The starting design is a helical minibinder of 64 residues that lies against strands and loops of a TonB C-terminal domain-containing protein from Bosea. All structures and mutational effects described here come from computation, not from experiment.

Target sequence: MPPPRSGSGEIGVIGTIGPATKAFDGEALDTLADIAPALRRCWTPPASDVTDAMATVRFSLRRDGSLFGQPRVTWETRQTAPDLRRRFSDSVAAAVRNCTPMRLSQPLGAAIAGRPLSIRFHGRAPTPEGRPAPNPERPI

Starting binder sequence: SKYHSFYARELMLKYGKKDKKLYEEFIKALKKDFGEDFVKELLKDKKNEKRFEELYEMFKDSKN

The predicted pose of the binder on its target:
């Protein structure tokens, strides 16, 4: 009955990060699309089963890629144990803090300075080709 | 001050009444980090209120 989490089409989200998201492997970020891969580099999902976790972080950067203020995390799913919600949300905020200052090209830094940015994080692991720790009710 | 629009005054009354020191620090931080023209534009028009509020809350959370 709840709507699908990823693909909801949330306005303002510039990228989505899950455990399988490829981390950015370049030097300077050139486009908005590079920001989520950059954050993936610094994100350590909780060790728990986070398959149903989803949260959106809003944050803003100075021109030099450093963090303005603190990131703000909004939890997106209805029914998740409070400890898991807290740990997942904390990991998301930490990813932003750990990845800033980001290395922005000069044009990107100029374009986004002071602009609140929004990125969605989810915990859904890819099909288990290497790690088969499924939900107990759904062994797959 | 340079920010004399009706909207800029409304923001000062709304946020400065609750915590004048925080509001002054926020405006100072915006000027330092993004420049005078950025702040002038942010405070110019109600259409920017959502952006103002988001930046203010991010800044306020850094003071906790």
């Amino acid at each position: 009955m709840p709507p699908p989490r990823s693909g909801s089409g949330e306005i303002g989200v510039i990228g989505t990060i899950g455990p399988a998201t490829k981390a950015f492997d370049g030097e300077a970020l050139d486009t908005l699309a590079d920001i989520a891969p950059a954050l993936r580099r610094c994100w350590t999902p909780p060790a728990s089963d986070v398959t149903d976790a989803m949260a959106t972080v809003r944050f803003s950067l100075r021109r030099d890629g450093s963090l303005f203020g603190q990131p703000r995390v909004t939890w997106e799913t209805r029914q998740t144990a409070p400890d898991l919600r807290r740990r997942f949300s904390d990991s998301v905020a930490a990813a932003v803090r750990n990845c800033t200052p980001m290395r922005l090209s000069q044009p990107l830094g100029a374009a986004i300075a002071g602009r609140p940015l929004s990125i969605r994080f989810h915990g859904r692991a890819p099909t288990p080709e290497g790690r088969p720790a499924p939900n107990p009710e759904r062994p797959i | 001050s340079k920010y004399h629009s009706f909207y800029a005054r409304e923001l000062m009354l709304k946020y400065g009444k609750k915590d004048k020191k925080l509001y002054e620090e926020f405006i100072k931080a915006l000027k330092k980090d993004f420049g005078e023209d950025f702040v002038k534009e942010l405070l110019k028009d109600k259409k920017n209120e959502k952006r103002f509020e988001e930046l203010y809350e991010m800044f306020k959370d850094s003071k906790n």

The binder's second and fourth helices gather Phe26, Leu30, Phe34, Leu55 and Phe59 around Phe68, which projects from a target loop. Nearby, binder Met58 rests on the target's strands and forms a backbone-to-backbone hydrogen bond with target Gln70. Acidic binder residues pair with target arginines: Asp33 with Arg62, Glu54 with Arg58, and Glu57 and Asp61 with Arg72. Each mutant is made from and compared with the incumbent, the best design so far.

The first mutant, L55A/D61P, alters two residues of helix 4: Leu55, which touches target Phe68, and Asp61, which meets target Gln70 and Arg72. It ranks far worse, and no reliable binding pose emerges. Alanine probably leaves a hydrophobic gap, while proline removes a charge and may distort the helix; either could be responsible.

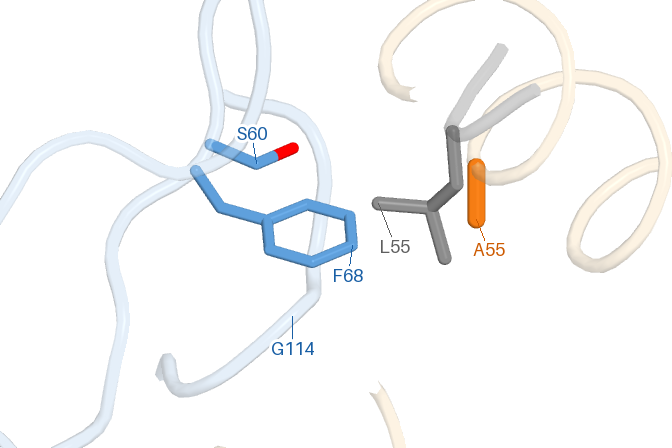
L55A near target Ser60, Phe68 and Gly114, with the old side chain in gray, the new one in orange and target residues in blue. Dashes in these pictures mark polar contacts in a single prediction; the description keeps to bonds found in a majority of the models.

D33V/L55R replaces Asp33 of helix 2, the partner of target Arg62, along with the same leucine beside target Phe68. The pair is predicted to destabilize the complex severely, again leaving the binder's placement uncertain. Valine cannot form the salt bridge, and arginine would bring a charge into a nonpolar cluster.

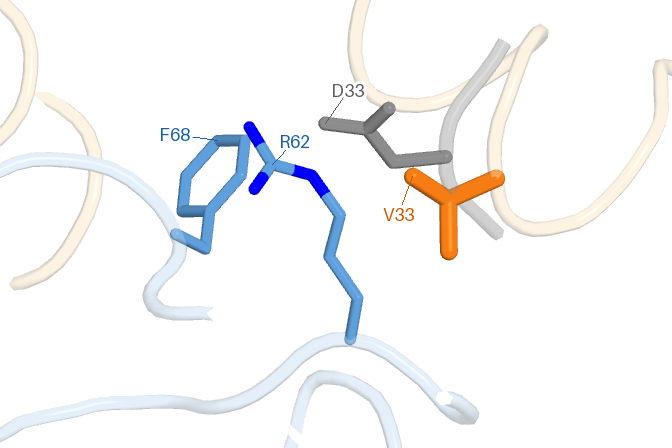
D33V beside target Arg62 and Phe68, with the mutant superimposed on the earlier pose.

In D33H/F38K, the aspartate paired with target Arg62 changes together with Phe38 of helix 3, which lies against target Gly114. This mutant ranks much worse. His33 still touches Arg62 and hydrogen-bonds to it, but Lys38 finds no lasting partner. The cost may come from losing the ion pair, from placing lysine near an arginine-rich surface, or both.

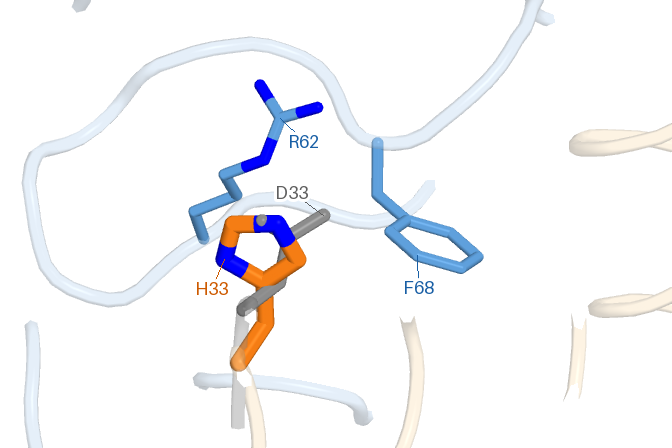
D33H with target Arg62 and Phe68.

E54M exchanges the helix 4 glutamate that bridges to target Arg58 for methionine. It is predicted to stabilize the complex and becomes the incumbent. Met54 stays against Arg58 and also reaches target Ile11 and Pro116, suggesting that flexible nonpolar packing is worth more here than the salt bridge.

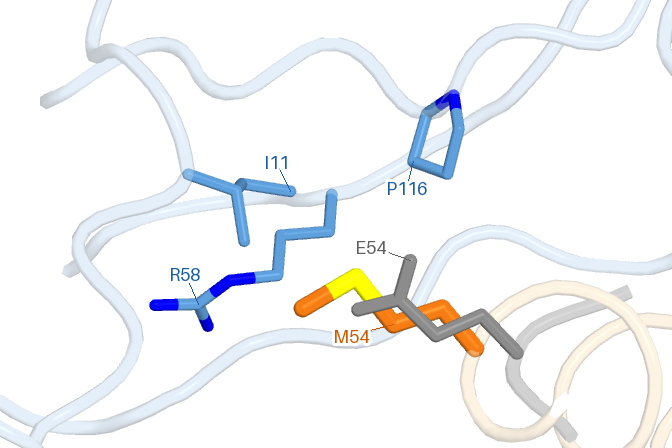
E54M among target Ile11, Arg58 and Pro116.

K50Q/M58Y also falls in helix 4, where Lys50 now touches target Ile11 and Met58 contacts target Arg58, Phe59, Gln70 and Arg72. It ranks far below the incumbent. Gln50 loses touch with the target, whereas Tyr58 spreads onto target Ser60, Phe68 and Gly69 and hydrogen-bonds to the backbone of target Phe59. These added contacts do not explain the decline, and the two mutations cannot be separated.

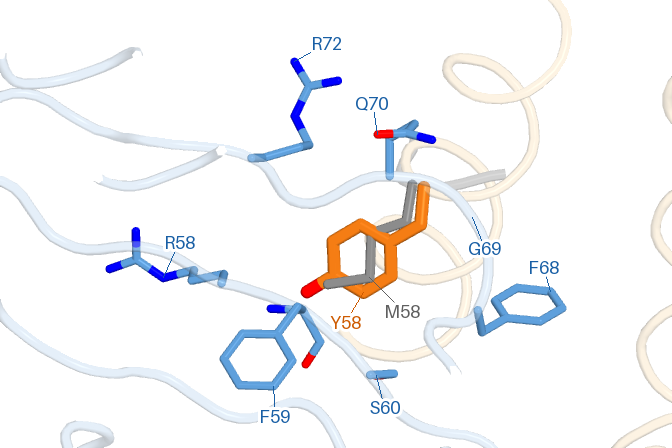
M58Y with target Arg58, Phe59, Ser60, Phe68, Gly69, Gln70 and Arg72.

F26A/M54K shortens a helix 2 residue that touches target Phe68 and puts a charge where Met54 meets target Ile11, Arg58 and Pro116. The predicted destabilization is large, and no dependable pose is found. Lost aromatic packing and repulsion between the lysine and Arg58 are both plausible causes.

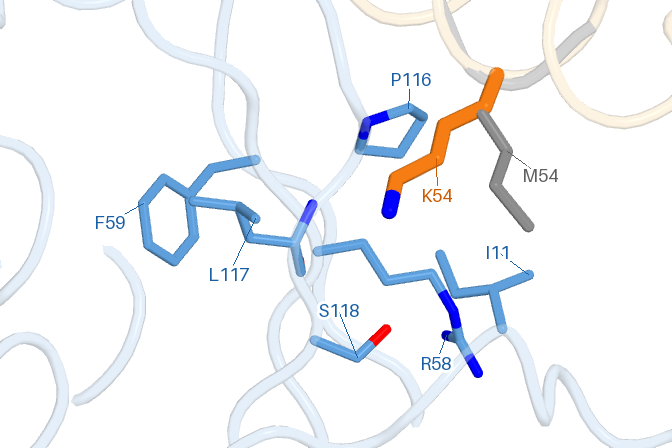
M54K overlaid on the earlier pose, near target residues including Ile11, Arg58 and Pro116.

D61T removes the charge from a residue that lies against target Gln70 and pairs with target Arg72. The ranking is essentially unchanged, so the incumbent stays. Thr61 keeps the Gln70 contact and hydrogen-bonds to Arg72, while binder Met58 trades its contact with Arg72 for one with target Ser60. A neutral polar group seems sufficient at position 61.

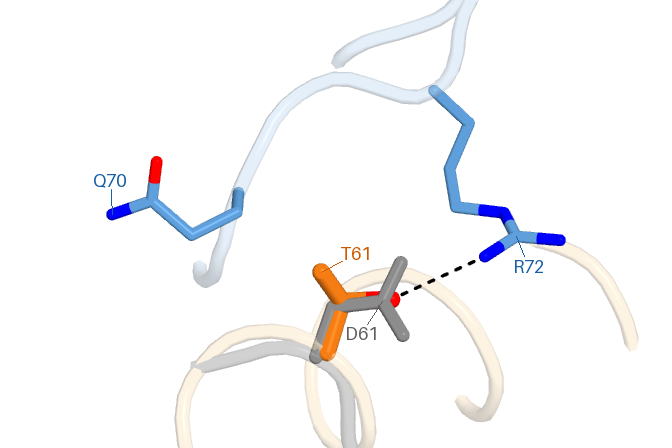
D61T beside target Gln70 and Arg72.

M54I/F59E puts a branched side chain in place of the methionine on target Ile11, Arg58 and Pro116, and an acid in place of the binder's Phe59 on target Phe68. The result ranks far worse. Ile54 retains Ile11 and Pro116 but misses Arg58, and Glu59 remains against Phe68. A carboxylate in the hydrophobic cluster is probably costly, although isoleucine's shorter reach may contribute.

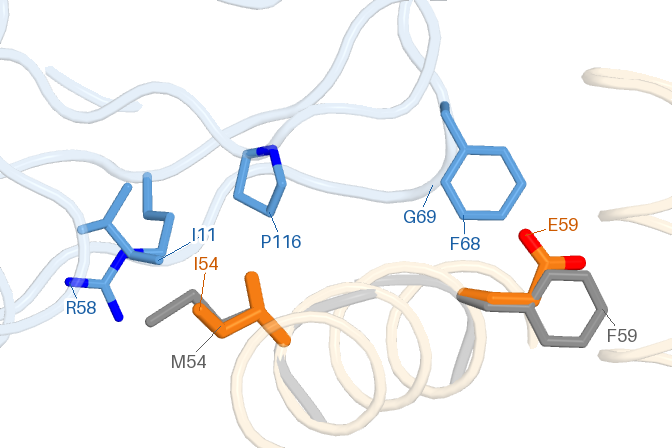
M54I/F59E with target Ile11, Arg58, Phe68, Gly69 and Pro116.

L30T alters another neighbor of target Phe68, this time in helix 2. It is predicted to destabilize the complex. Thr30 still touches the ring, so the likely difference is that a smaller, partly polar side chain covers it less well than leucine.

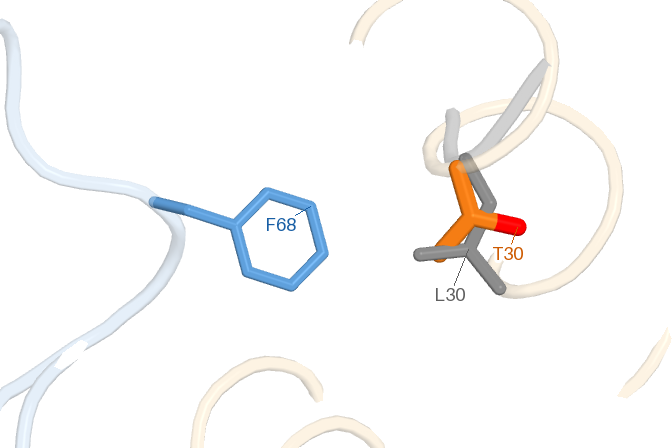
L30T next to target Phe68.

E24D/F38Y shortens a helix 2 glutamate that has no regular target partner and adds a hydroxyl to the ring resting on target Gly114. It ranks about level with the incumbent and is not retained. Tyr38 keeps the packing and gains a hydrogen bond to the Gly114 backbone, but binder Arg51 loses its own bond to that backbone, so the effects may cancel.

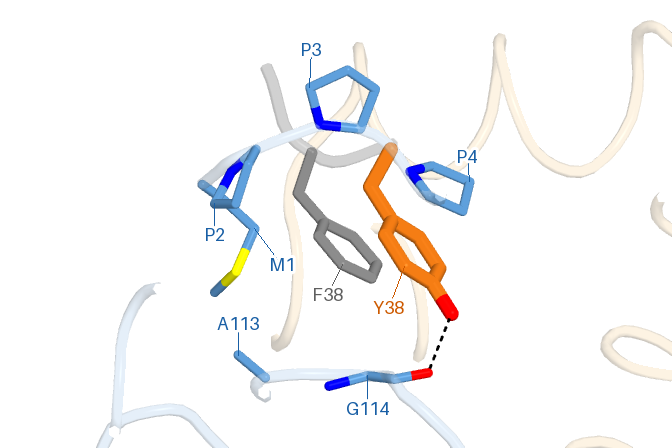
F38Y with target Ala113, Gly114 and the stretch from Met1 to Pro4.

N48L/R51Q changes Asn48, a loop residue without persistent target contact, and Arg51 of helix 4, which hydrogen-bonds to target Gly114 and lies against target Arg115 and Pro116. The mutant ranks better, and both mutations are carried forward with E54M. Leu48 touches target Ser8, and Gln51 hydrogen-bonds to the backbones of target Gly9 and Gly114. Target Glu10 also gains a salt bridge with binder Lys50 and contact with binder Met54. Relief of repulsion from Arg115 and engagement of the Ser8 to Glu10 loop may both help, though neither mutation can be credited alone.

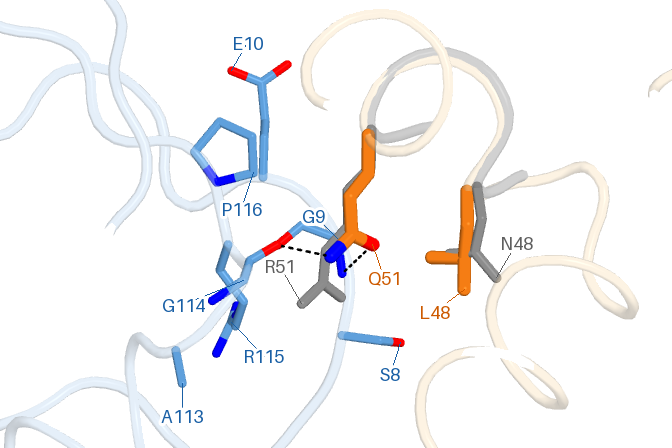
N48L/R51Q with the target segments Ser8 to Glu10 and Ala113 to Pro116.

M54D/M58F replaces two binder methionines: Met54, now on target Glu10, Arg58 and Pro116, and Met58, on target Arg58, Phe59, Arg72 and Pro116. It is predicted to destabilize the complex greatly. Asp54 only grazes Arg58, Phe58 keeps just Arg72 and loses the backbone bond to target Gln70, and the salt bridge from binder Lys50 disappears. A short acid probably suits the patch between Glu10 and Pro116 poorly, but this mutant alone cannot clear the phenylalanine.

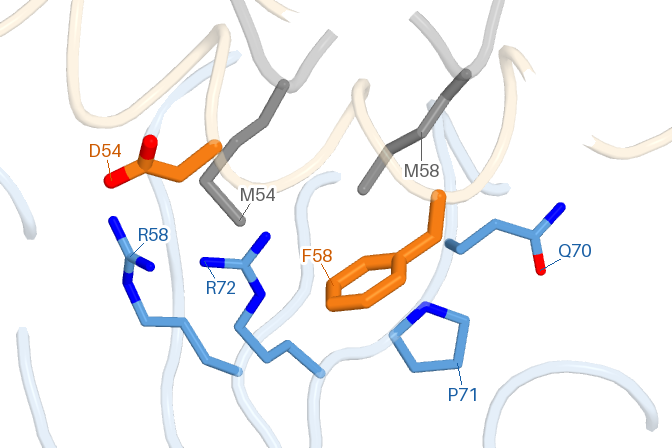
M54D/M58F near target Arg58, Gln70, Pro71 and Arg72, with the earlier binder superimposed on the new pose.

K2H/M58F combines the same replacement of Met58 on the target's strands with a change at Lys2, a loop residue that does not engage the target. No appreciable change in stability is predicted, and the incumbent stands. His2 remains unengaged, while Phe58 preserves the methionine's contacts, including the backbone bond, and adds target Ser60. Phenylalanine thus appears tolerated, which points to M54D, alone or in combination, as the previous mutant's liability.

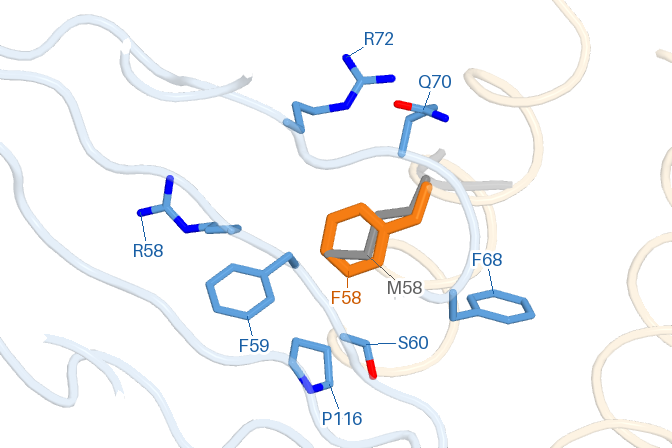
M58F among target Arg58, Phe59, Ser60, Phe68, Gln70, Arg72 and Pro116.

M58F/K60R again replaces the strand-facing methionine, now along with Lys60, a helix 4 residue lacking a consistent target contact. It ranks about the same and is set aside. Phe58 sits much as before, and Arg60 approaches the like-charged target Arg72. The binder's Leu48 contact with target Ser8 and Gln51 bond to target Gly9 both lapse, suggesting that neither is indispensable.

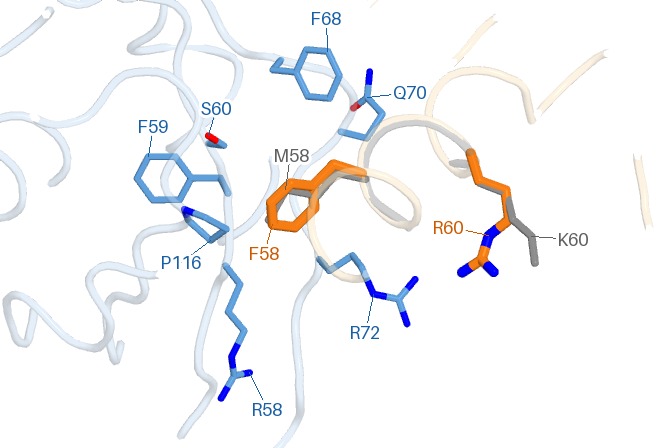
M58F/K60R with target residues including Arg58, Phe59, Ser60 and Arg72.

F38I substitutes an aliphatic side chain for the helix 3 ring on target Gly114. Predicted stability is about equal, and the incumbent is kept. Ile38 no longer holds onto the target, while binder Asp33 gains contact with target Phe68. The ring's packing on Gly114 therefore seems to contribute little.

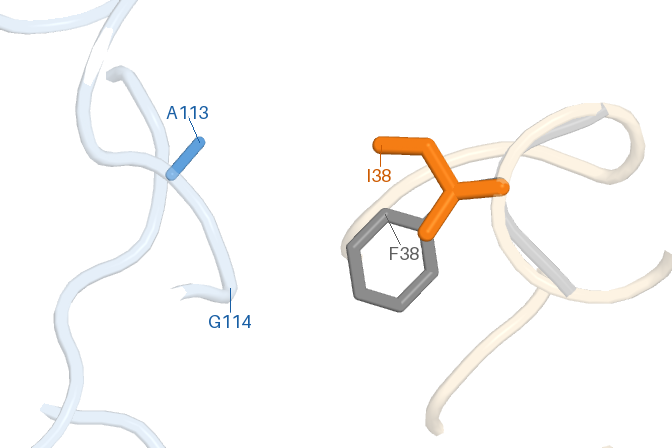
F38I near target Ala113 and Gly114.

K20P/K50G replaces Lys20 of helix 2, which has no settled target partner, and Lys50, which pairs with target Glu10. The mutant ranks alongside the incumbent without displacing it. Neither new residue engages the target, so the Glu10 salt bridge appears expendable, perhaps because water competes for these charges.

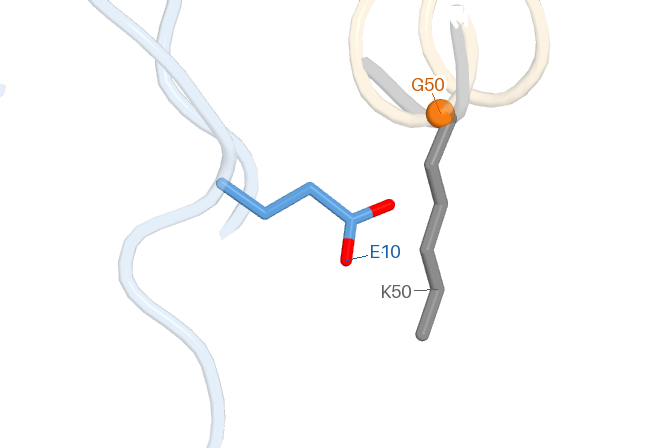
K50G beside target Glu10.

The best design overall is therefore N48L/R51Q/E54M, which ranks better than the starting design and has a confidently predicted interface.

Final binder sequence: SKYHSFYARELMLKYGKKDKKLYEEFIKALKKDFGEDFVKELLKDKKLEKQFEMLYEMFKDSKN

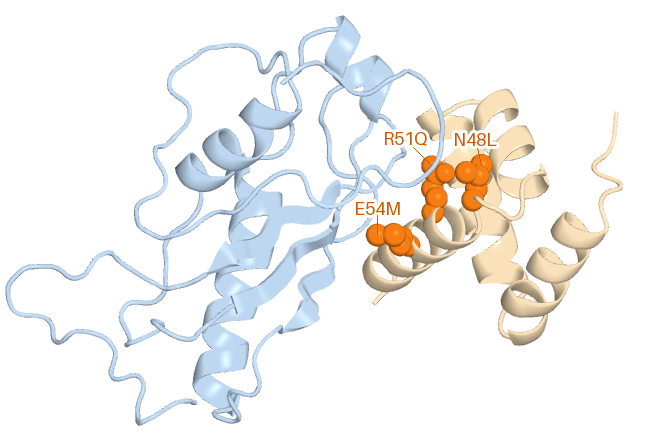
The final complex, with the target in pale blue, the binder in pale orange and the side chains of N48L/R51Q/E54M as orange spheres.

Against this target, the predictions favor a hydrophobic cradle for target Phe68, built from binder Phe26, Leu30, Phe34, Leu55 and Phe59. Every mutant that puts a small or charged residue into it ranks worse, although only Leu30 is tested alone. They also favor a long nonpolar side chain at binder position 54, spanning target Arg58 and Pro116, and methionine or phenylalanine at position 58 with its backbone bonded to target Gln70. A neutral hydrogen-bonding residue at position 51, together with leucine at 48, suits the loops bearing target Gly9 and Arg115.

Binder positions 38, 50 and 61 allow some latitude, whereas Asp33 is best left paired with target Arg62, since both double mutants that replace it rank far worse. On similarly paired evidence, the predictions disfavor lysine or aspartate at 54, tyrosine at 58, lysine at 38 and proline at 61. Overall, they reward well-fitted nonpolar packing more consistently than extra contacts or a salt bridge to every target charge.